The binder covers a mostly helical surface of an anti-sigma-factor antagonist from Methanoregulaceae, where nonpolar side chains lie among charged ones and a few loop residues. A structure prediction model supplies every structure and binding outcome here, so none is a measurement.

The target sequence, possibly one domain of the protein: MDLPETTFTLTVAKHDTAAILSVKGRIDATTAGEFEGAINSHIGMGERQIILDLSGLAYISSGGLRVLLATAKKLHSNGDRFVLCGLSVEVQKVMNLAGFTTIFSIYATVSDALAAVSSPK

The starting design, an 89-residue minibinder: SIEEAFEEIEEEGQVELVRIVEENEDESEEELDIPVFRLLQRVARRLQREAEEEEGESEKEKKKNLIRIIEILERILDEDEELLEKASQ

Structure prediction before any mutation:
Amino acid sequence: MDLPETTFTLTVAKHDTAAILSVKGRIDATTAGEFEGAINSHIGMGERQIILDLSGLAYISSGGLRVLLATAKKLHSNGDRFVLCGLSVEVQKVMNLAGFTTIFSIYATVSDALAAVSSPK
Amino acid sequence: SIEEAFEEIEEEGQVELVRIVEENEDESEEELDIPVFRLLQRVARRLQREAEEEEGESEKEKKKNLIRIIEILERILDEDEELLEKASQ
């Protein structure tokens, strides 16, 4: 019996007033709910700038895209910042195909994302 | 009005999503996702086009419209989850 390939991990690093949430693995129908729960558990801790580092993410489904939209809605509605970075080639293809590159602020690296959220509104 | 346009675009998107799910009941999630992604692109482009007709609006109004676009896209995908749950019986 092979190990499951649909697990993911989410880790958090703090930098000033920003939280960097790093994701590894796959986001599909079996993991999207856990992904949402993990993000939500950190949003409620008072961070005003959330950087989602997707450099370890191999795939994202439509359910995962819904989680991104829900997260953006929640943070933007409070006047908070939500940005993405580190998209792999495969995830970039999905974001392009879904037309999300004009909806989200996407940066090549964590450093670029940190610079962006440090700017005044 | 922009609100009437947004409502019409959302309703049409929800109808199209139902058709996609029904036509692809036996497909894998990854195969079903492709037509869903294409629908999202069409919907997002239409919503953004409507919002751009209000060029000259404040940055506050532009942000408000972005949040509304995000909400519409999210609601369309929420319908996908409900349909999939019902189809799984």
């Amino acid at each position: 019996m092979d190990l499951p390939e649909t697990t993911f991990t989410l880790t958090v690093a703090k930098h000033d007033t920003a939280a960097i949430l790093s994701v590894k693995g796959r986001i599909d129908a079996t993991t999207a709910g856990e992904f949402e729960g993990a993000i939500n558990s950190h949003i409620g801790m008072g961070e005003r700038q959330i950087i989602l580092d997707l450099s370890g993410l191999a795939y994202i489904s439509s359910g995962g895209l819904r989680v991104l939209l829900a997260t953006a809605k929640k943070l933007h509605s409070n006047g908070d910042r939500f940005v993405l970075c580190g998209l792999s080639v495969e995830v970039q293809k999905v974001m392009n195909l879904a037309g999300f590159t004009t909806i989200f602020s996407i940066y090549a690296t964590v450093s670029d994302a940190l610079a962006a959220v440090s700017s005044p509104k | 009005s922009i609100e009437e346009a947004f409502e019409e675009i959302e309703e049409e998107g929800q109808v199209e999503l139902v058709r996609i799910v029904e036509e692809n009941e036996d497909e894998s999630e990854e195969e079903l996702d492709i037509p869903v992604f294409r629908l999202l692109q069409r919907v997002a482009r239409r919503l953004q086009r409507e919002a751009e007709e209000e060029e000259g609006e404040s940055e506050k109004e532009k942000k408000k419209n972005l949040i509304r676009i995000i909400e519409i896209l999210e609601r369309i995908l929420d319908e996908d989850e409900e349909l999939l749950e019902k189809a799984s019986q």

The binder meets the target with its second and third helices. Every swap is in the binder, and each trial is compared with the parent, the best design so far.

## Trial 1

Do Gln41 to Trp, Ile70 to Met and Glu71 to Trp make the binder stick better? No, predicted binding is far worse.

In the parent, Gln41 on the second helix hydrogen-bonds to the target's backbone, while Ile70 and Glu71 on the third both touch the target's Lys73. Two bulky tryptophans may crowd these sites, but the variant has no reliable pose to confirm it.

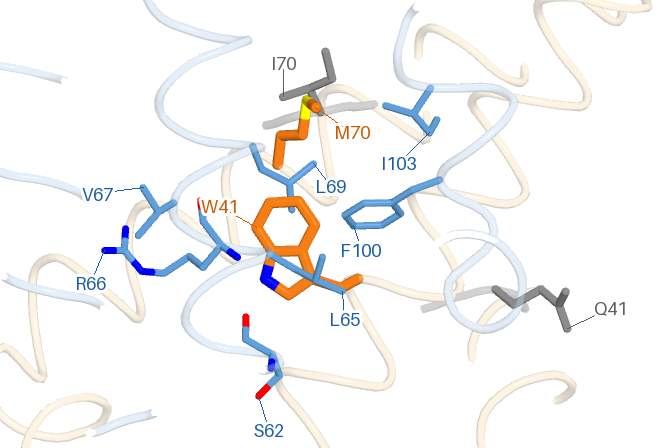
Gln41 to Trp and Ile70 to Met, overlaid on the parent's pose, with old side chains gray, new ones orange and target residues, including Leu69, Phe100 and Ile103, blue. In every panel, a dashed line is a polar contact in that particular model; only those that persist from model to model count as bonds in the text.

## Trial 2

With Phe37 to Gln and Arg38 to Lys, is binding tightened or loosened? Greatly loosened, by the look of the prediction.

Phe37, on the second helix, nestles among the target's Ser61, Ser62, Leu65, Val94, Leu97 and Ala98. Glutamine reaches only the last two, whereas Lys38 keeps arginine's contact with Leu97. Losing the ring from a largely nonpolar pocket is the likelier cause.

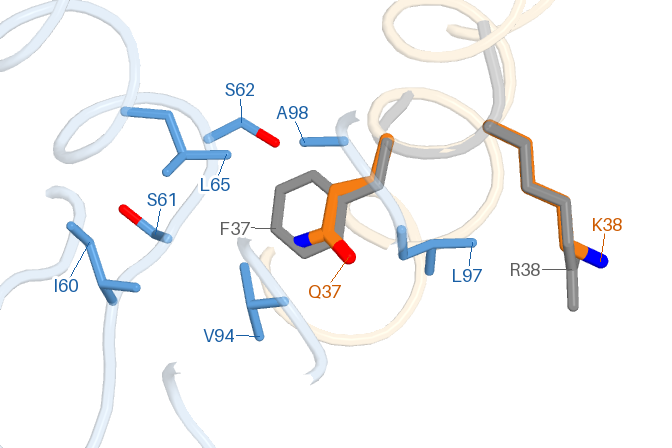
Phe37 to Gln and Arg38 to Lys beside the target's Leu65, Val94, Leu97 and Ala98.

## Trial 3

Is the variant with Glu71 to Asp and Glu74 to Trp an upgrade or a downgrade? A large predicted downgrade.

The parent's Glu74, on the third helix, forms salt bridges with the target's Arg66 and Lys73. Tryptophan cannot pair with those charges, and the shorter Asp71 may fall short of Lys73, though the variant's placement is too uncertain to tell.

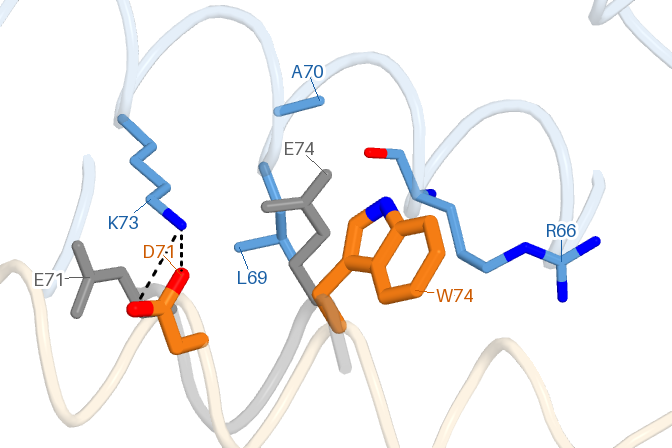
Glu74 to Trp and Glu71 to Asp near the target's Arg66 and Lys73.

## Trial 4

Do Glu29 to His and Ile67 to Gln improve the binder's hold? No, the computed hold is much weaker.

Glu29 hydrogen-bonds to the target's Ser61 and Ala29 backbone, despite the like charge of Asp28 nearby. Ile67 rests on the target's His76. No dependable pose emerges, so perhaps relieving the repulsion does not repay disturbing both contacts.

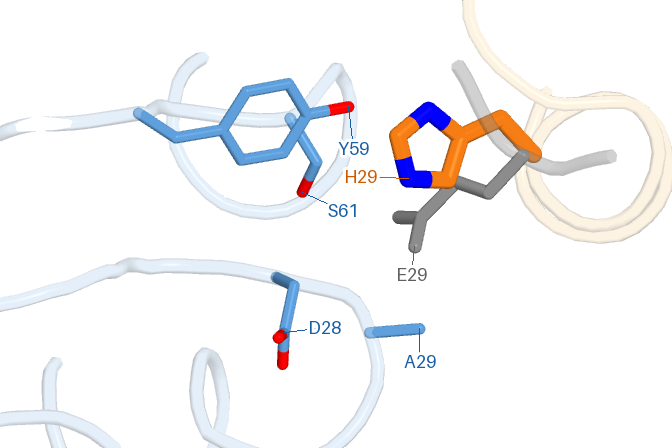
Glu29 to His near the target's Asp28, Ala29 and Ser61.

## Trial 5

Do Glu55 to Pro and Asp78 to Ile tighten or loosen binding? They tighten it, according to the model.

Asp78, on the third helix, trades its salt bridge with the target's Arg66 for isoleucine packing, and the binder's Glu74 loses its bridge to Arg66 too. Arginine's hydrocarbon stem may suit a nonpolar neighbor. Pro55 makes no lasting target contact but could stiffen its loop, so the credit cannot be divided. Both swaps join the parent.

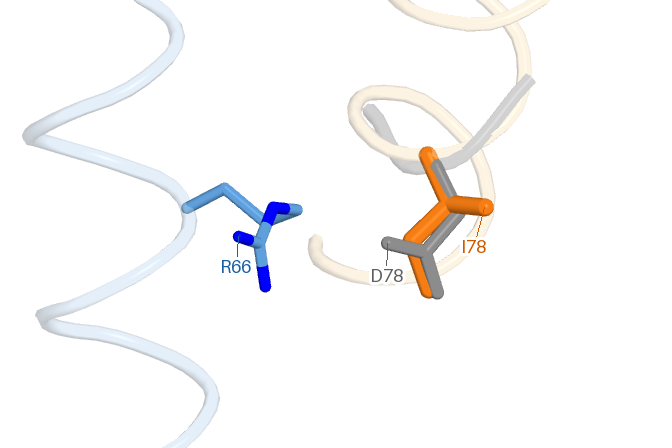
Asp78 to Ile beside the target's Arg66.

## Trial 6

Taken together, are Gln48 to Tyr, Ile70 to Val and Ile78 to Gln an upgrade or a downgrade? A downgrade in predicted binding.

The smaller Val70 no longer reaches the target's Ile103, and Tyr48, on the second helix, replaces a hydrogen bond to Thr102 with packing. Gln78 still touches the target's Arg66, and the binder's Glu74 regains its salt bridge there. That apparently cannot offset the losses, which include Gln41's backbone bond to the target's Ala98.

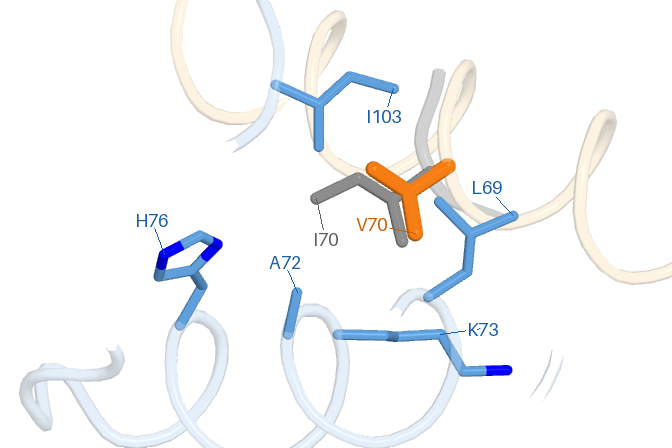
Ile70 to Val near the target's Leu69, Lys73 and Ile103.

## Trial 7

Does the binder stick better with Gln41 to Arg, Gln48 to Ile and Ile70 to Tyr? No, predicted binding stays roughly where it was.

Tyr70 leaves the target's Leu69 but adds Ala72, His76, Phe104 and a hydrogen bond to Ile103's backbone. Meanwhile Arg41 and Ile48 give up hydrogen bonds to the target's Asn96 and Thr102, respectively. Gains and losses may cancel, and the parent is kept.

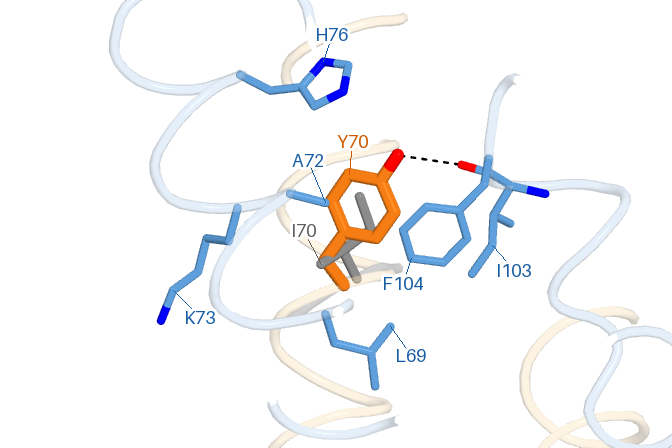
Ile70 to Tyr among the target's Ala72, His76, Ile103 and Phe104.

## Trial 8

With Ile70 to Arg and Leu73 to Ala, is the grip tighter or looser? Much looser, the model suggests.

Both original residues pack from the third helix onto the target's Leu69 and Ile103. Arginine would bring positive charge near the target's Lys73, and alanine would leave a gap. Either could explain why the variant finds no convincing pose.

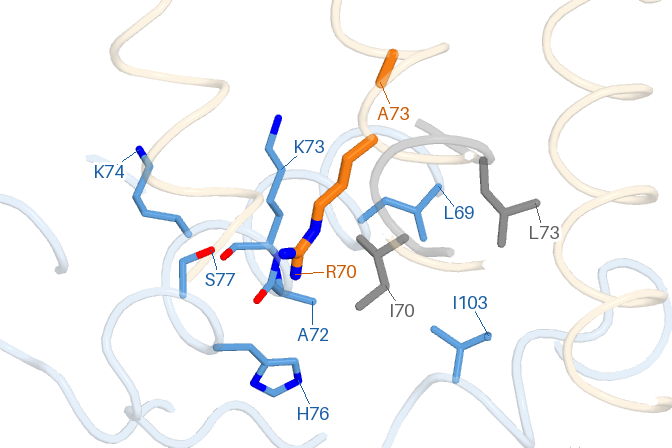
Ile70 to Arg and Leu73 to Ala, overlaid on the parent's pose, near the target's Leu69, Lys73 and Ile103.

## Trial 9

Are Glu29 to Lys, Glu30 to Gln and Leu77 to Ile an upgrade or a downgrade? A steep downgrade, as computed.

Positions 29 and 30, early in the second helix, both lose steady contact, including Glu30's salt bridge to the target's Arg26. Ile77 keeps leucine's contacts with the target's Leu65 and Arg66 and adds Ser62, so the lost glutamates look more responsible.

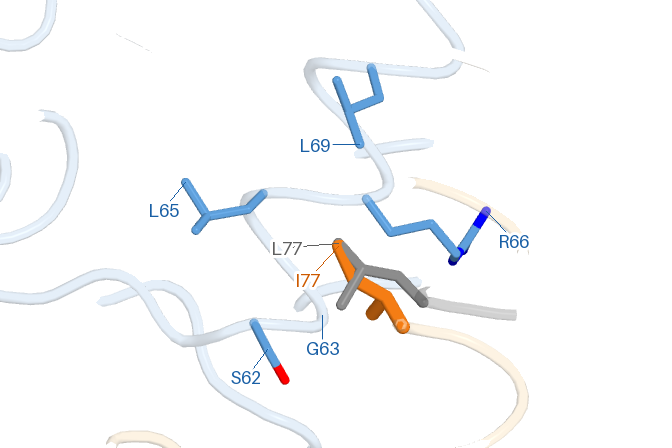
Leu77 to Ile beside the target's Ser62, Leu65 and Arg66.

## Trial 10

Do Gln48 to Arg and Leu73 to Ile help the binder stick? No, they make predicted binding far worse.

Arg48 touches the target's Thr102 without glutamine's hydrogen bond. Ile73 stays on the target's Leu69 but trades Ile103 for Phe100. Branching closer to the backbone may alter the fit, though such modest contact changes do not fully explain the drop.

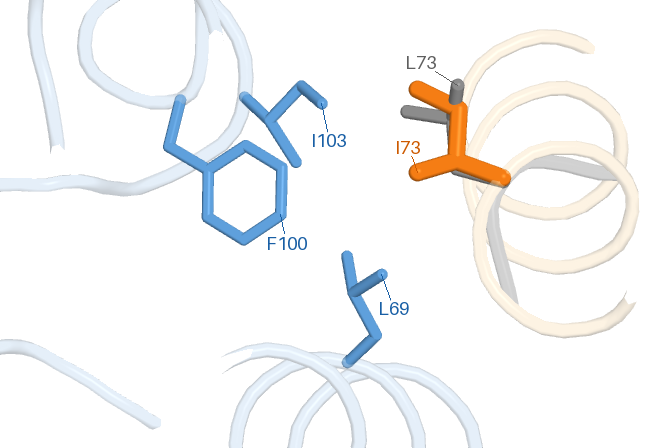
Leu73 to Ile near the target's Leu69, Phe100 and Ile103.

## Trial 11

With Glu30 to Ile, Phe37 to Leu and Ile70 to Gly, is binding tightened or loosened? Sharply loosened, going by the prediction.

The swaps remove the charge that pairs with the target's Arg26, shrink the side chain beside its Val94, and strip one from its Leu69. Glycine may also destabilize the helix. With no trustworthy pose, the blame cannot be apportioned.

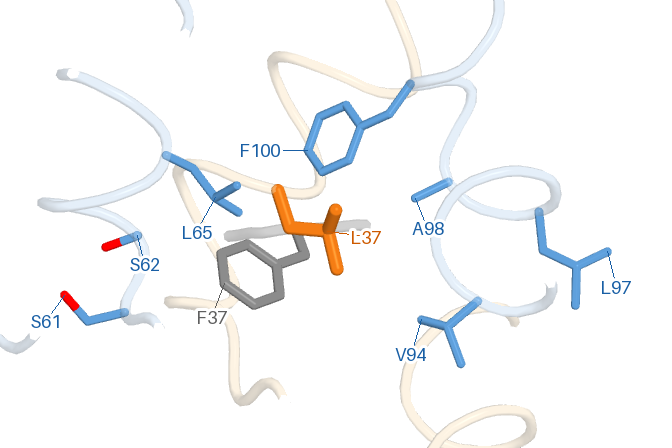
Phe37 to Leu among the target's Leu65, Val94, Leu97 and Phe100.

## Trial 12

Is the combination of Phe37 to Ser, Ile67 to Val and Leu73 to Ala an upgrade or a downgrade? The model predicts a severe downgrade.

All three side chains shrink, where the originals cover the target's Leu97, His76 and Leu69, respectively. The variant is not placed with confidence, plausibly because both helices lose nonpolar bulk at once.

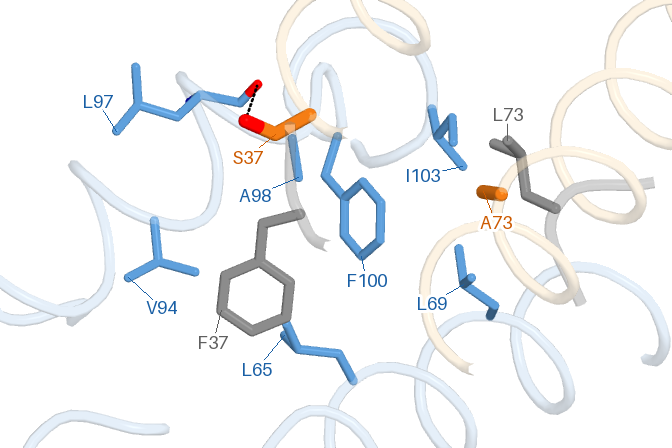
Phe37 to Ser and Leu73 to Ala near the target's Leu65, Leu69, Leu97 and Ile103.

## Trial 13

Do Glu30 to Arg and Glu71 to Leu strengthen binding? No, it is expected to be much weaker.

Arg30 loses glutamate's contacts with the target's Arg26 and Tyr59, and Leu71 leaves the target's Lys73. The binder's Leu66 and Leu73 also slip off the target's Ile103. Turning an attraction to Arg26 into repulsion may unsettle the wider interface.

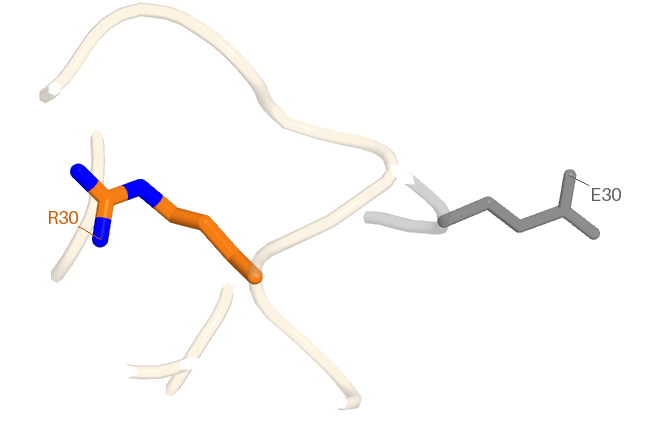
Glu30 to Arg, with the parent overlaid on the new pose and no target residue close enough to draw.

## Trial 14

Do Glu11 to Ala and Ile78 to Thr tighten or loosen binding? They loosen it, in the prediction.

Position 11, on the first helix, has no steady target contact either way. The smaller, more polar Thr78 only grazes the target's Arg66, and a few contacts elsewhere lapse. This fits a benefit from isoleucine's packing, although Ala11 could act indirectly.

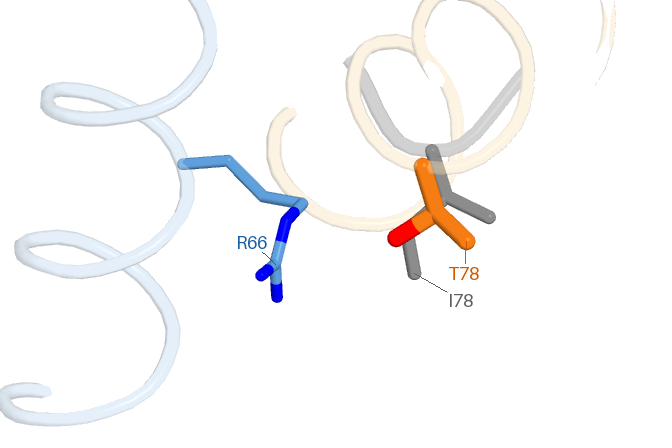
Ile78 to Thr beside the target's Arg66.

## Trial 15

Do Glu30 to Gln, Asp33 to Thr and Phe37 to Asn amount to an upgrade or a downgrade? A major downgrade in modelled binding.

The parent's Asp33 hydrogen-bonds to the target's Tyr59 and Ser62. Changing it along with Glu30's charge and Phe37's ring alters three successive turns of the second helix, probably too much to sustain the interface. The resulting pose is unreliable.

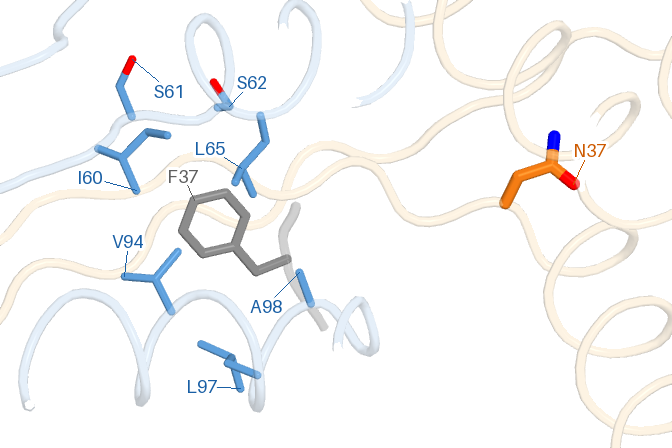
Phe37 to Asn, overlaid on the parent's pose, near the target's Leu65, Val94 and Leu97.

## Trial 16

Does the binder stick better with Gln41 to Arg and Glu81 to Pro? No, computed binding is far worse.

The parent's Glu81 forms a salt bridge with the target's Arg66. Proline removes that charge and may distort the third helix. No clear pose results, but Arg41 appears without overall harm in trial 7, making proline the stronger suspect.

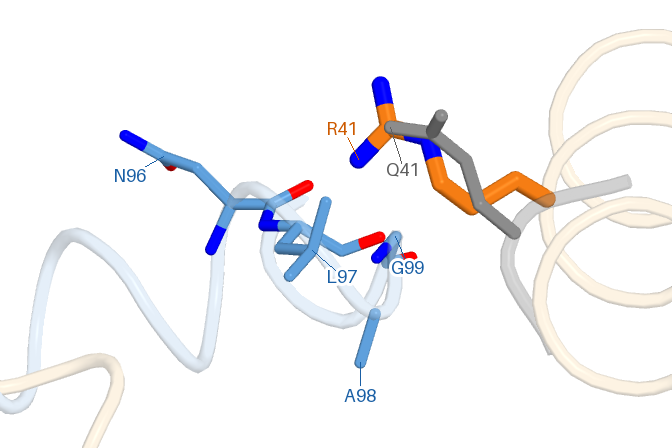
Gln41 to Arg, overlaid on the parent's pose, beside the target's Asn96 to Gly99.

## Trial 17

With Pro35 to Ala, Gln41 to Arg and Asp80 to Lys, is binding tightened or loosened? Tightened, by the look of the prediction.

Asp80 only brushes the target's Ser62, while the longer Lys80 hydrogen-bonds to it from the third helix. Arg41 drops glutamine's bond to the target's Asn96 but keeps the packing on Leu97, Ala98 and Gly99 and the backbone bond to Ala98. Ala35 makes no steady contact, yet may suit the second helix better than proline. No swap is isolated, and all three join the parent.

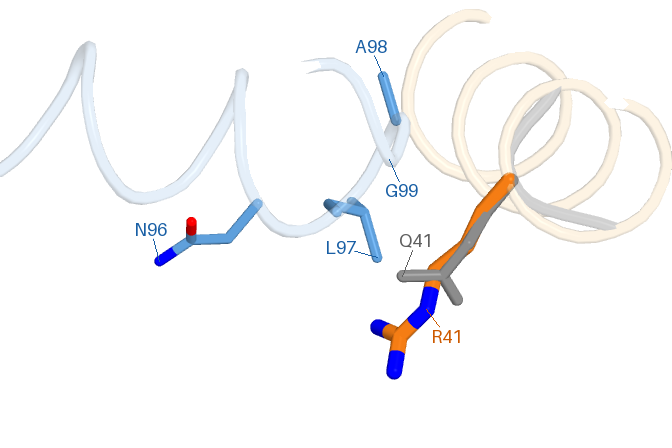
Gln41 to Arg beside the target's Asn96, Leu97, Ala98 and Gly99.

## Trial 18

Is the variant with Ala44 to Ser and Glu71 to Leu an upgrade or a downgrade? Neither; the model sees a sideways move.

Position 44, on the second helix, only skims the target with either residue. Leu71 packs on the target's Lys73 as glutamate does, so charge seems dispensable here, which casts more suspicion on Arg30 in trial 13. The parent stands.

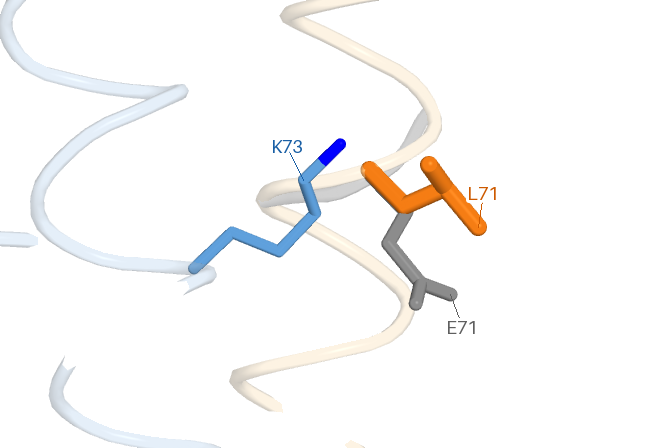
Glu71 to Leu beside the target's Lys73.

## Trial 19

Do Phe37 to Gly, Arg41 to Lys and Leu77 to Ala make the binder stick better? No, predicted binding falls a long way.

Gly37 has only faint contact with the target's Leu97 and Ala98, Lys41 loses the backbone bond to Ala98, and Ala77 no longer reaches the target's Leu65. The emptied nonpolar pocket probably matters most.

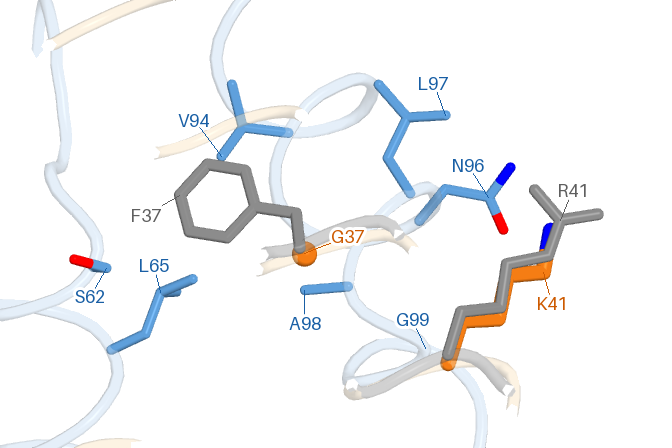
Arg41 to Lys and Phe37 to Gly near the target's Leu65, Val94, Leu97 and Ala98.

## The resulting design

The best design comes from trial 17 and carries Pro35 to Ala, Gln41 to Arg, Glu55 to Pro, Asp78 to Ile and Asp80 to Lys. Its interface is confidently modelled, and its predicted binding is far better than the starting design's.

Its sequence: SIEEAFEEIEEEGQVELVRIVEENEDESEEELDIAVFRLLRRVARRLQREAEEEPGESEKEKKKNLIRIIEILERILIEKEELLEKASQ

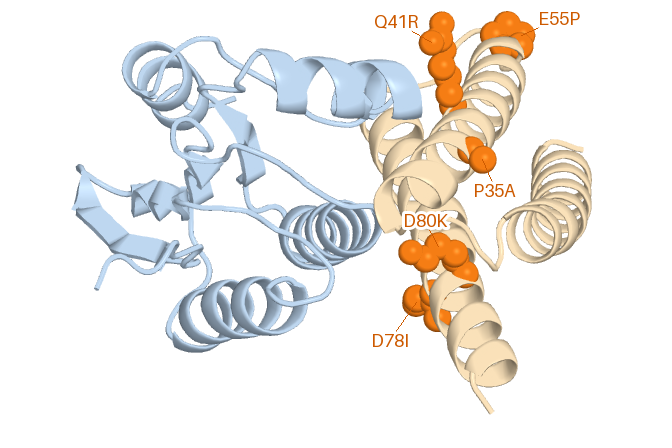
The final complex, with the target pale blue, the binder pale orange and side chains that differ from the start as orange spheres.

## What this target wants

The predictions favor a well-filled nonpolar center. The binder's Phe37 occupies the pocket around the target's Leu65, Val94 and Leu97, and every variant replacing it fares far worse, though always with other swaps. Ile70, Leu73 and Leu77 cover the target's Leu65, Leu69 and Ile103, with tyrosine apparently tolerated at position 70.

Around that center, they favor acidic binder residues at 30, for the target's Arg26, and at 74, for its Arg66 and Lys73. Hydrogen bonds come from Glu29, Asp33 and Lys80 to the target's Ser61 and Ser62, from Arg41's backbone to Ala98, and from Gln48 to Thr102. Not every positive target residue seems to need an acid, since Ile78 packs on Arg66 and Leu71 is accepted beside Lys73.

The predictions argue against shrinking the central side chains or making them polar, placing positive charge at binder positions 30 or 70, crowding the interface with tryptophan, and putting proline into a contacting helix.